Target, a bacterial DUF4186 domain-containing protein: MSELDRLFQRLDASTFRRRFRLGSKERQYCLEKGPEVIDRHAADFIAQRLAAAEPRNDGKQTPMRGHPVFIAQHATATCCRGCLEKWHRIAAHQPLSAQQQRYIVTVIHAWLVKEMNR

Starting design, a 76-residue minibinder: SIREEAEAAIRGLWPLPAFAMEAMFDVISKIKAMGPDKAGEKAELKAMVREFLALLRENFPDHYEAVLGNEPDPLQ

Here is the predicted structure of the unmutated complex.
Amino acid sequence: MSELDRLFQRLDASTFRRRFRLGSKERQYCLEKGPEVIDRHAADFIAQRLAAAEPRNDGKQTPMRGHPVFIAQHATATCCRGCLEKWHRIAAHQPLSAQQQRYIVTVIHAWLVKEMNR
Amino acid sequence: SIREEAEAAIRGLWPLPAFAMEAMFDVISKIKAMGPDKAGEKAELKAMVREFLALLRENFPDHYEAVLGNEPDPLQ
């Protein structure tokens, strides 16, 4: 079983994290933009909002609705540095490396694919 | 203790609403696992959860809607 499959099993056991779903507007946005654009948006959001060692408004900055990436971040616990540390073993208080940012985007992408095929 | 977890989630709601929600949903799972011999404690804890959900709905409506809008009673 892959590391990602184990992560999704852990997230599915969380009664909080498993409650997040894409609504019809977020699904339509994914279909209109396509996966390459959505992945680019995810990479930009992670780089701009979370990558700093001490992100501004950490814990409150990822919106609860709107862009499908925001929903995916809450569902996968990639929404703040505390969540990244607890769920993904990515140390808080250090900048995210390029490899860590790519990993986070991969997790977001995988959740969105699963959700779009639901 | 489960009571201490619920109290911490309530105190943590304003600074870290998403963390507080995750913690309170963990409390909900523990309440559902409690046996009938703890009915009094279970009822008290359910009241704390309902207080948290009311505060969440009043003060953080987008957070509330994101997780409870389609499934309104997690204590069922």

The site mixes greasy and charged chemistry. Target Phe16, Phe20, Met64 and Trp87 offer nonpolar surface, while Arg17, Arg19, Lys60, Arg65 and Lys86 supply positive charge. The binder meets it mainly with helices 2 and 4. All structures and outcomes here come from computed models of the complex, not from measurements. Each variant is one swap made on the running best, initially the starting design.

Binder Glu22, in helix 2, forms salt bridges with target Arg17 and Lys86, rests against Phe16 and Trp87, and hydrogen-bonds to Trp87. Does E22W leave predicted affinity intact?

Result: No, predicted affinity drops. The model finds no reliable placement for the binder, plausibly because bulky, neutral tryptophan cannot replace the salt bridges.

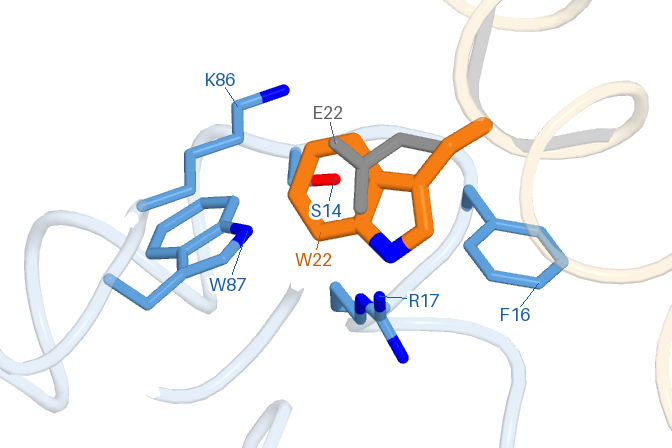
E22W laid onto the earlier pose, with the old side chain gray, the new one orange, and target residues including Arg17, Lys86 and Trp87 blue. These views use one predicted model apiece and draw its polar contacts as dashes; some don't hold up in repeat predictions, and the text doesn't count them.

Binder Met21, also in helix 2, leans on target Phe16. Which way does modelled affinity move with M21I?

Result: Downward, and the binding geometry becomes uncertain. Isoleucine is also greasy, but its shorter, branched shape may not reach around the ring as methionine can.

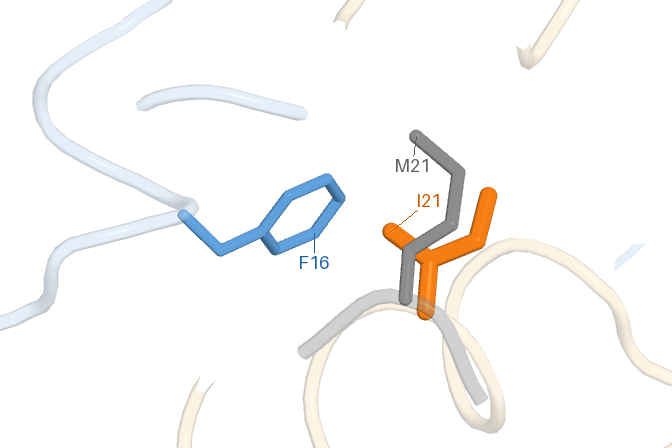
M21I beside target Phe16.

In helix 4, binder Ala66 touches target Met64. Is A66R predicted to bind worse than the running best?

Result: Yes, it is predicted to bind worse, with no dependable pose. Arginine may crowd the spot or be repelled by nearby target Arg65.

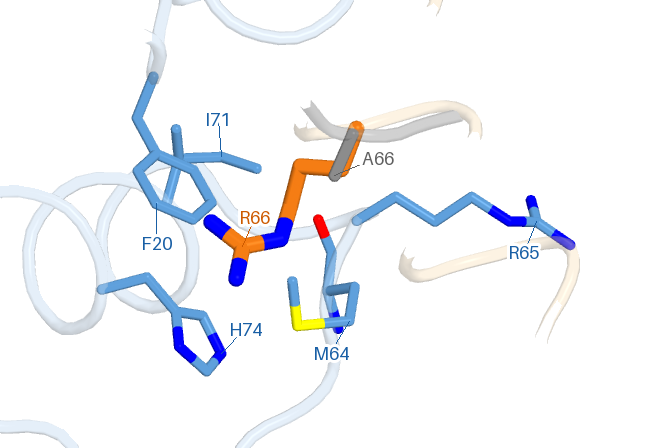
A66R on the earlier pose, with target Phe20, Met64 and Arg65.

Binder Ala18, in helix 2, only grazes target Phe16. Can we make A18I without expecting to lose binding?

Result: Yes, binding is predicted to improve, and A18I joins the running best. Ile18 nestles against target Phe16, Met64 and His74, probably filling space that alanine leaves empty. Binder Pro17 loses its contact with target Lys60.

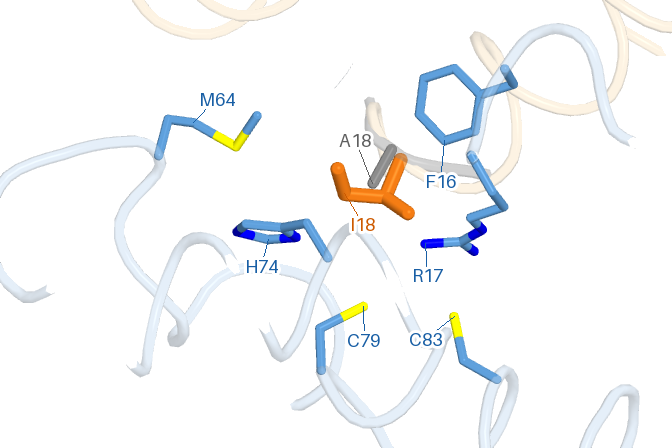
A18I among target Phe16, Met64 and His74.

E22N puts asparagine in place of the binder glutamate that pairs with target Arg17 and Lys86. Is the prediction better, worse or a tie?

Result: Far worse, and no convincing complex emerges. Asparagine is polar but shorter and uncharged, which suggests that polarity alone is not enough.

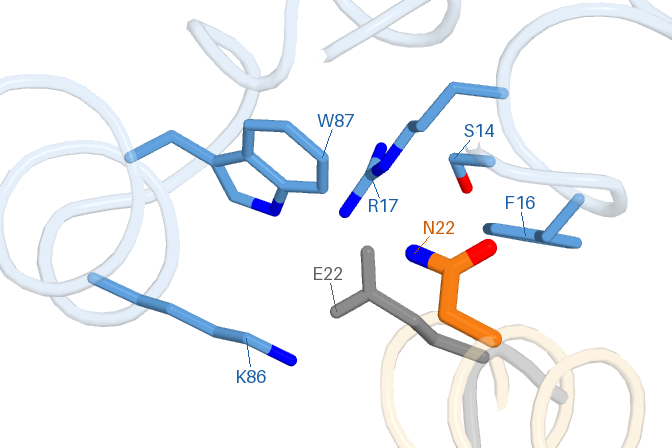
E22N on the earlier pose, near target Arg17, Lys86 and Trp87.

Binder Glu22 also lies against the rings of target Phe16 and Trp87. Does E22L reduce predicted affinity?

Result: Yes, sharply, and the model cannot settle on a pose. Leucine could in principle suit the rings, but its side chain offers neither charge nor hydrogen bonding.

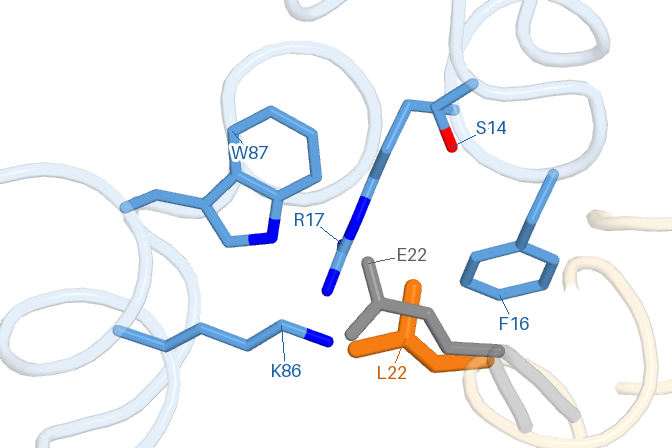
E22L on the earlier pose, near target Phe16, Arg17 and Trp87.

With Ile18 now present, binder Met21 still touches target Phe16. Does M21I preserve modelled affinity in this setting?

Result: No, modelled affinity falls again, and the placement is unreliable. A loss in both settings suggests that shape matters here as well as greasiness.

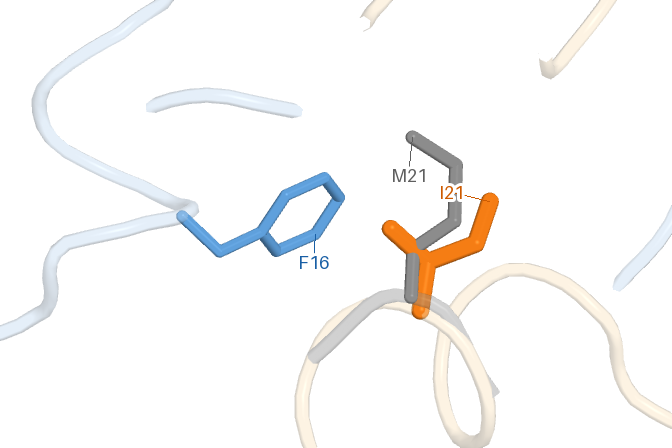
M21I and target Phe16.

E22R reverses the charge of binder Glu22, the partner of target Arg17 and Lys86. In which direction does computed affinity go?

Result: Steeply downward, with no trustworthy pose. The likely cause is that a positive side chain turns attraction into repulsion.

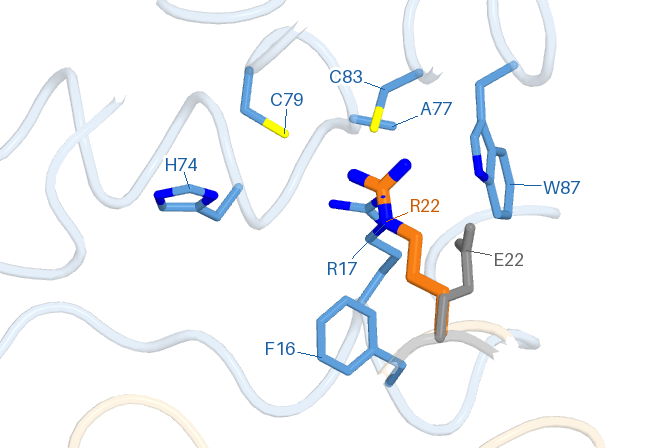
E22R on the earlier pose, with target Phe16, Arg17, His74 and Trp87.

Binder His63, in helix 4, sits against target Met64. Does H63Y make a worse predicted binder than the running best?

Result: No, it is predicted to bind about the same, so His63 stays. Tyr63 keeps the Met64 contact, and binder Pro17 regains target Lys60. Either ring seems to serve.

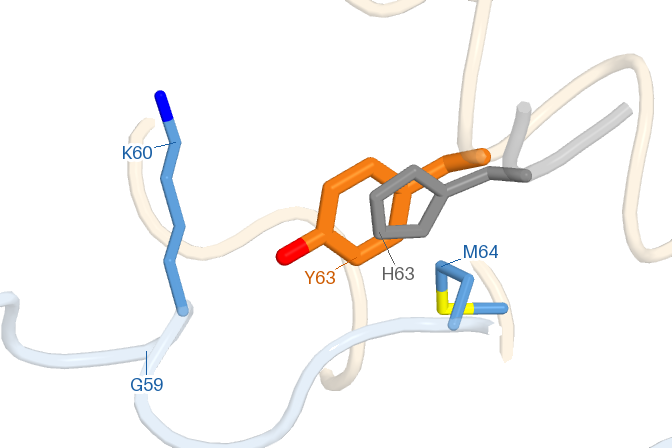
H63Y with target Gly59, Lys60 and Met64.

Binder Glu71, in a loop, holds target Arg19 through a salt bridge and a backbone hydrogen bond. Can we make E71D without an expected cost to binding?

Result: Yes, predicted binding holds steady, and the running best is unchanged. Asp71 keeps both interactions and also rests against Arg19, so the shorter acid apparently reaches well enough.

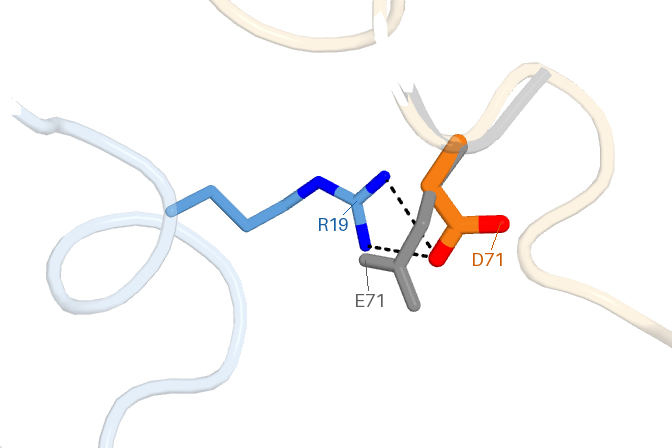
E71D beside target Arg19.

Binder Val67, in helix 4, contacts target Phe16, Arg19 and Phe20, with a backbone hydrogen bond to Arg19. Does V67G come out better, worse or tied in the model?

Result: Worse, with no well-defined complex. Glycine removes the nonpolar side chain and may also loosen the helix.

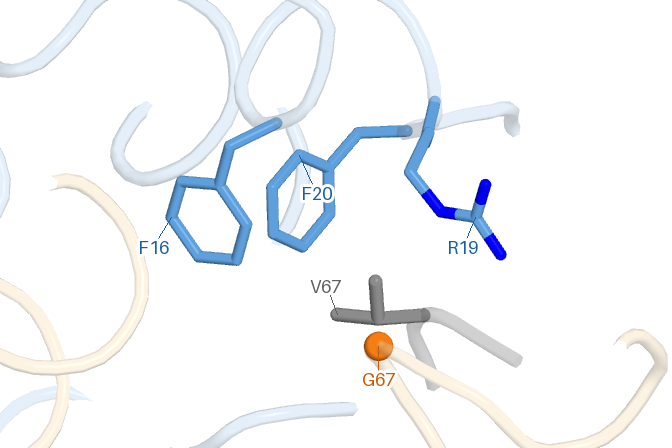
V67G with target Phe16, Arg19 and Phe20.

Binder Pro17, in helix 2, just brushes target Gly59 in the running best. Does P17L lower computed affinity?

Result: Yes, it lowers it, and the pose is left in doubt. So faint a contact does not explain the loss, though proline's rigidity may help shape the backbone.

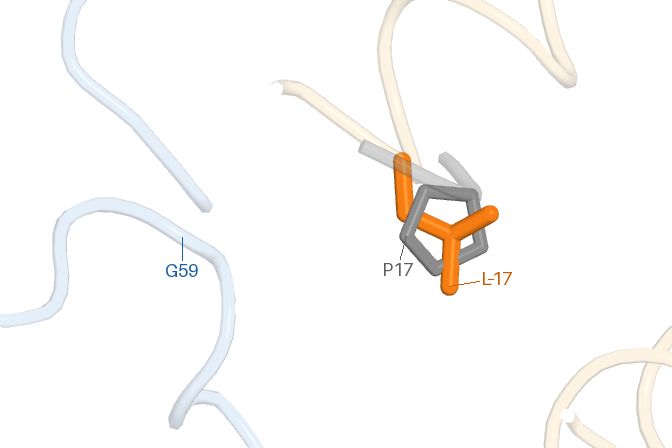
P17L near target Gly59.

Binder Phe19, in helix 2, lies against target Cys80, Gly82 and Cys83. Does F19M leave predicted affinity where it is?

Result: No, predicted affinity rises by a large margin, and F19M is carried forward. Met19 touches Cys80 and Gly82 but not Cys83. Binder Pro17 picks up target Lys60, while binder Phe25 stops resting on target Thr15. These contacts do not explain so large a gain; perhaps flexible methionine fits this surface more easily than a rigid ring.

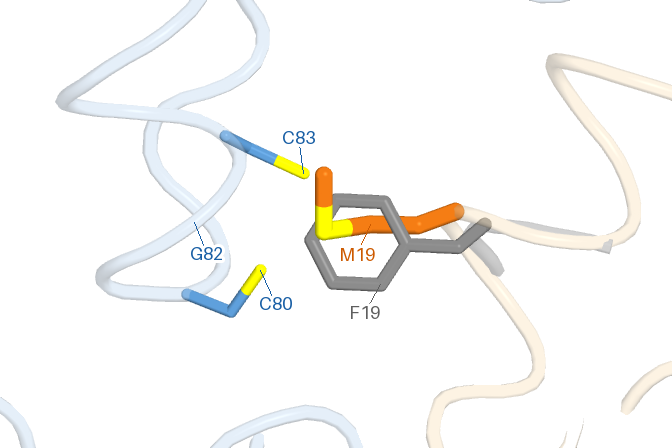
F19M with target Cys80, Gly82 and Cys83.

Binder Trp14, in a loop, has no consistent target contact in the running best. Which way does modelled affinity move with W14Q?

Result: Upward, and W14Q enters the running best. Gln14 makes a backbone hydrogen bond to target Lys60, and binder Asp62 gains contact with target Met64. Trp14 has such a bond in the starting design, so glutamine may simply help the loop settle into place.

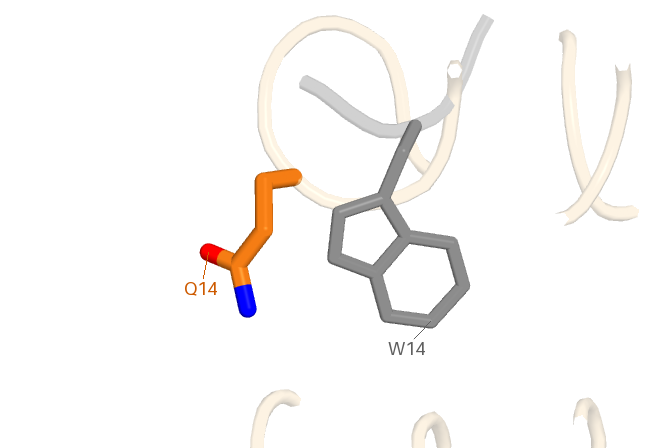
W14Q, with the old binder laid onto the new pose and no target residue close enough to draw.

Binder Glu71 still forms its salt bridge with target Arg19. With Met19 and Gln14 in place, is E71D predicted to bind worse than the running best?

Result: No, predicted binding is about the same, and Glu71 stays. Asp71 keeps the bridge and adds packing against Arg19, again suggesting that either acid will do.

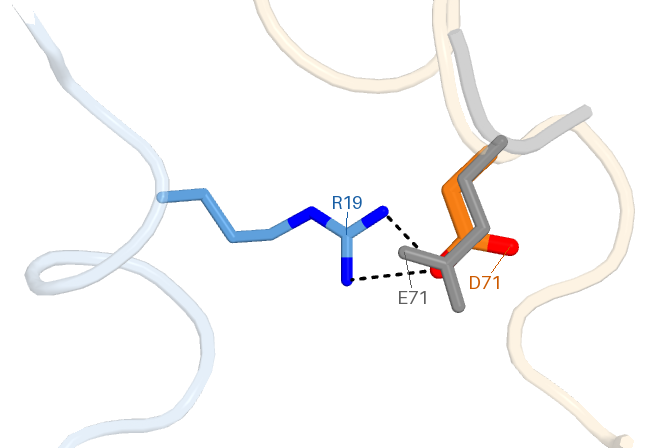
E71D and target Arg19.

Binder Glu22 retains its links to target Phe16, Arg17, Lys86 and Trp87. Can we make E22Y and expect to keep binding?

Result: No, predicted binding drops heavily, and no credible pose appears. Tyrosine can hydrogen-bond, but like every replacement tried here it lacks the negative charge, the likeliest common cause.

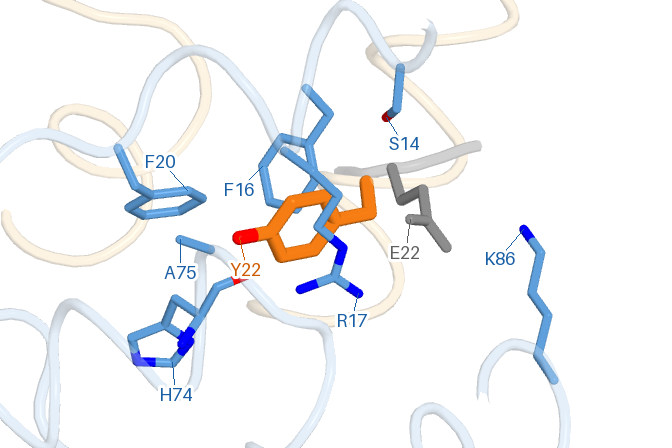
E22Y on the earlier pose, with target Phe16, Arg17 and Lys86.

The best design overall combines A18I, F19M and W14Q. It has a confidently modelled interface and is predicted to bind far better than the start.

Final design: SIREEAEAAIRGLQPLPIMAMEAMFDVISKIKAMGPDKAGEKAELKAMVREFLALLRENFPDHYEAVLGNEPDPLQ

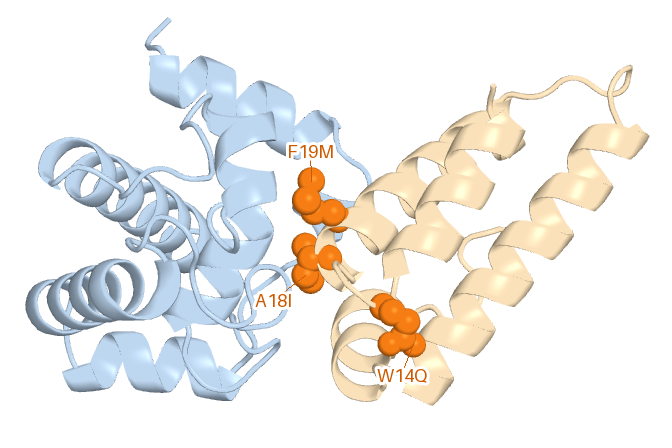
The final complex, with the target pale blue, the binder pale orange and the side chains that differ from the start as orange spheres.

For this target, the predictions favor glutamate at binder position 22, facing target Arg17, Lys86 and Trp87. Aromatic, aliphatic, neutral polar and positive replacements all fare worse. Binder Asp62 and Glu71 add salt bridges to target Arg65 and Arg19, with aspartate serving about as well at 71.

They also favor nonpolar side chains of a fitting shape: binder Ile18, Met21, Phe25 and Val67 around target Phe16, and methionine over phenylalanine at 19, against target Cys80 and Gly82. Beside target Met64, binder position 63 accepts histidine or tyrosine, while 66 does better with alanine than arginine. Glutamine is preferred to tryptophan in the loop at 14. The models argue against leucine for Pro17, isoleucine for Met21, glycine for Val67 and, above all, giving up Glu22.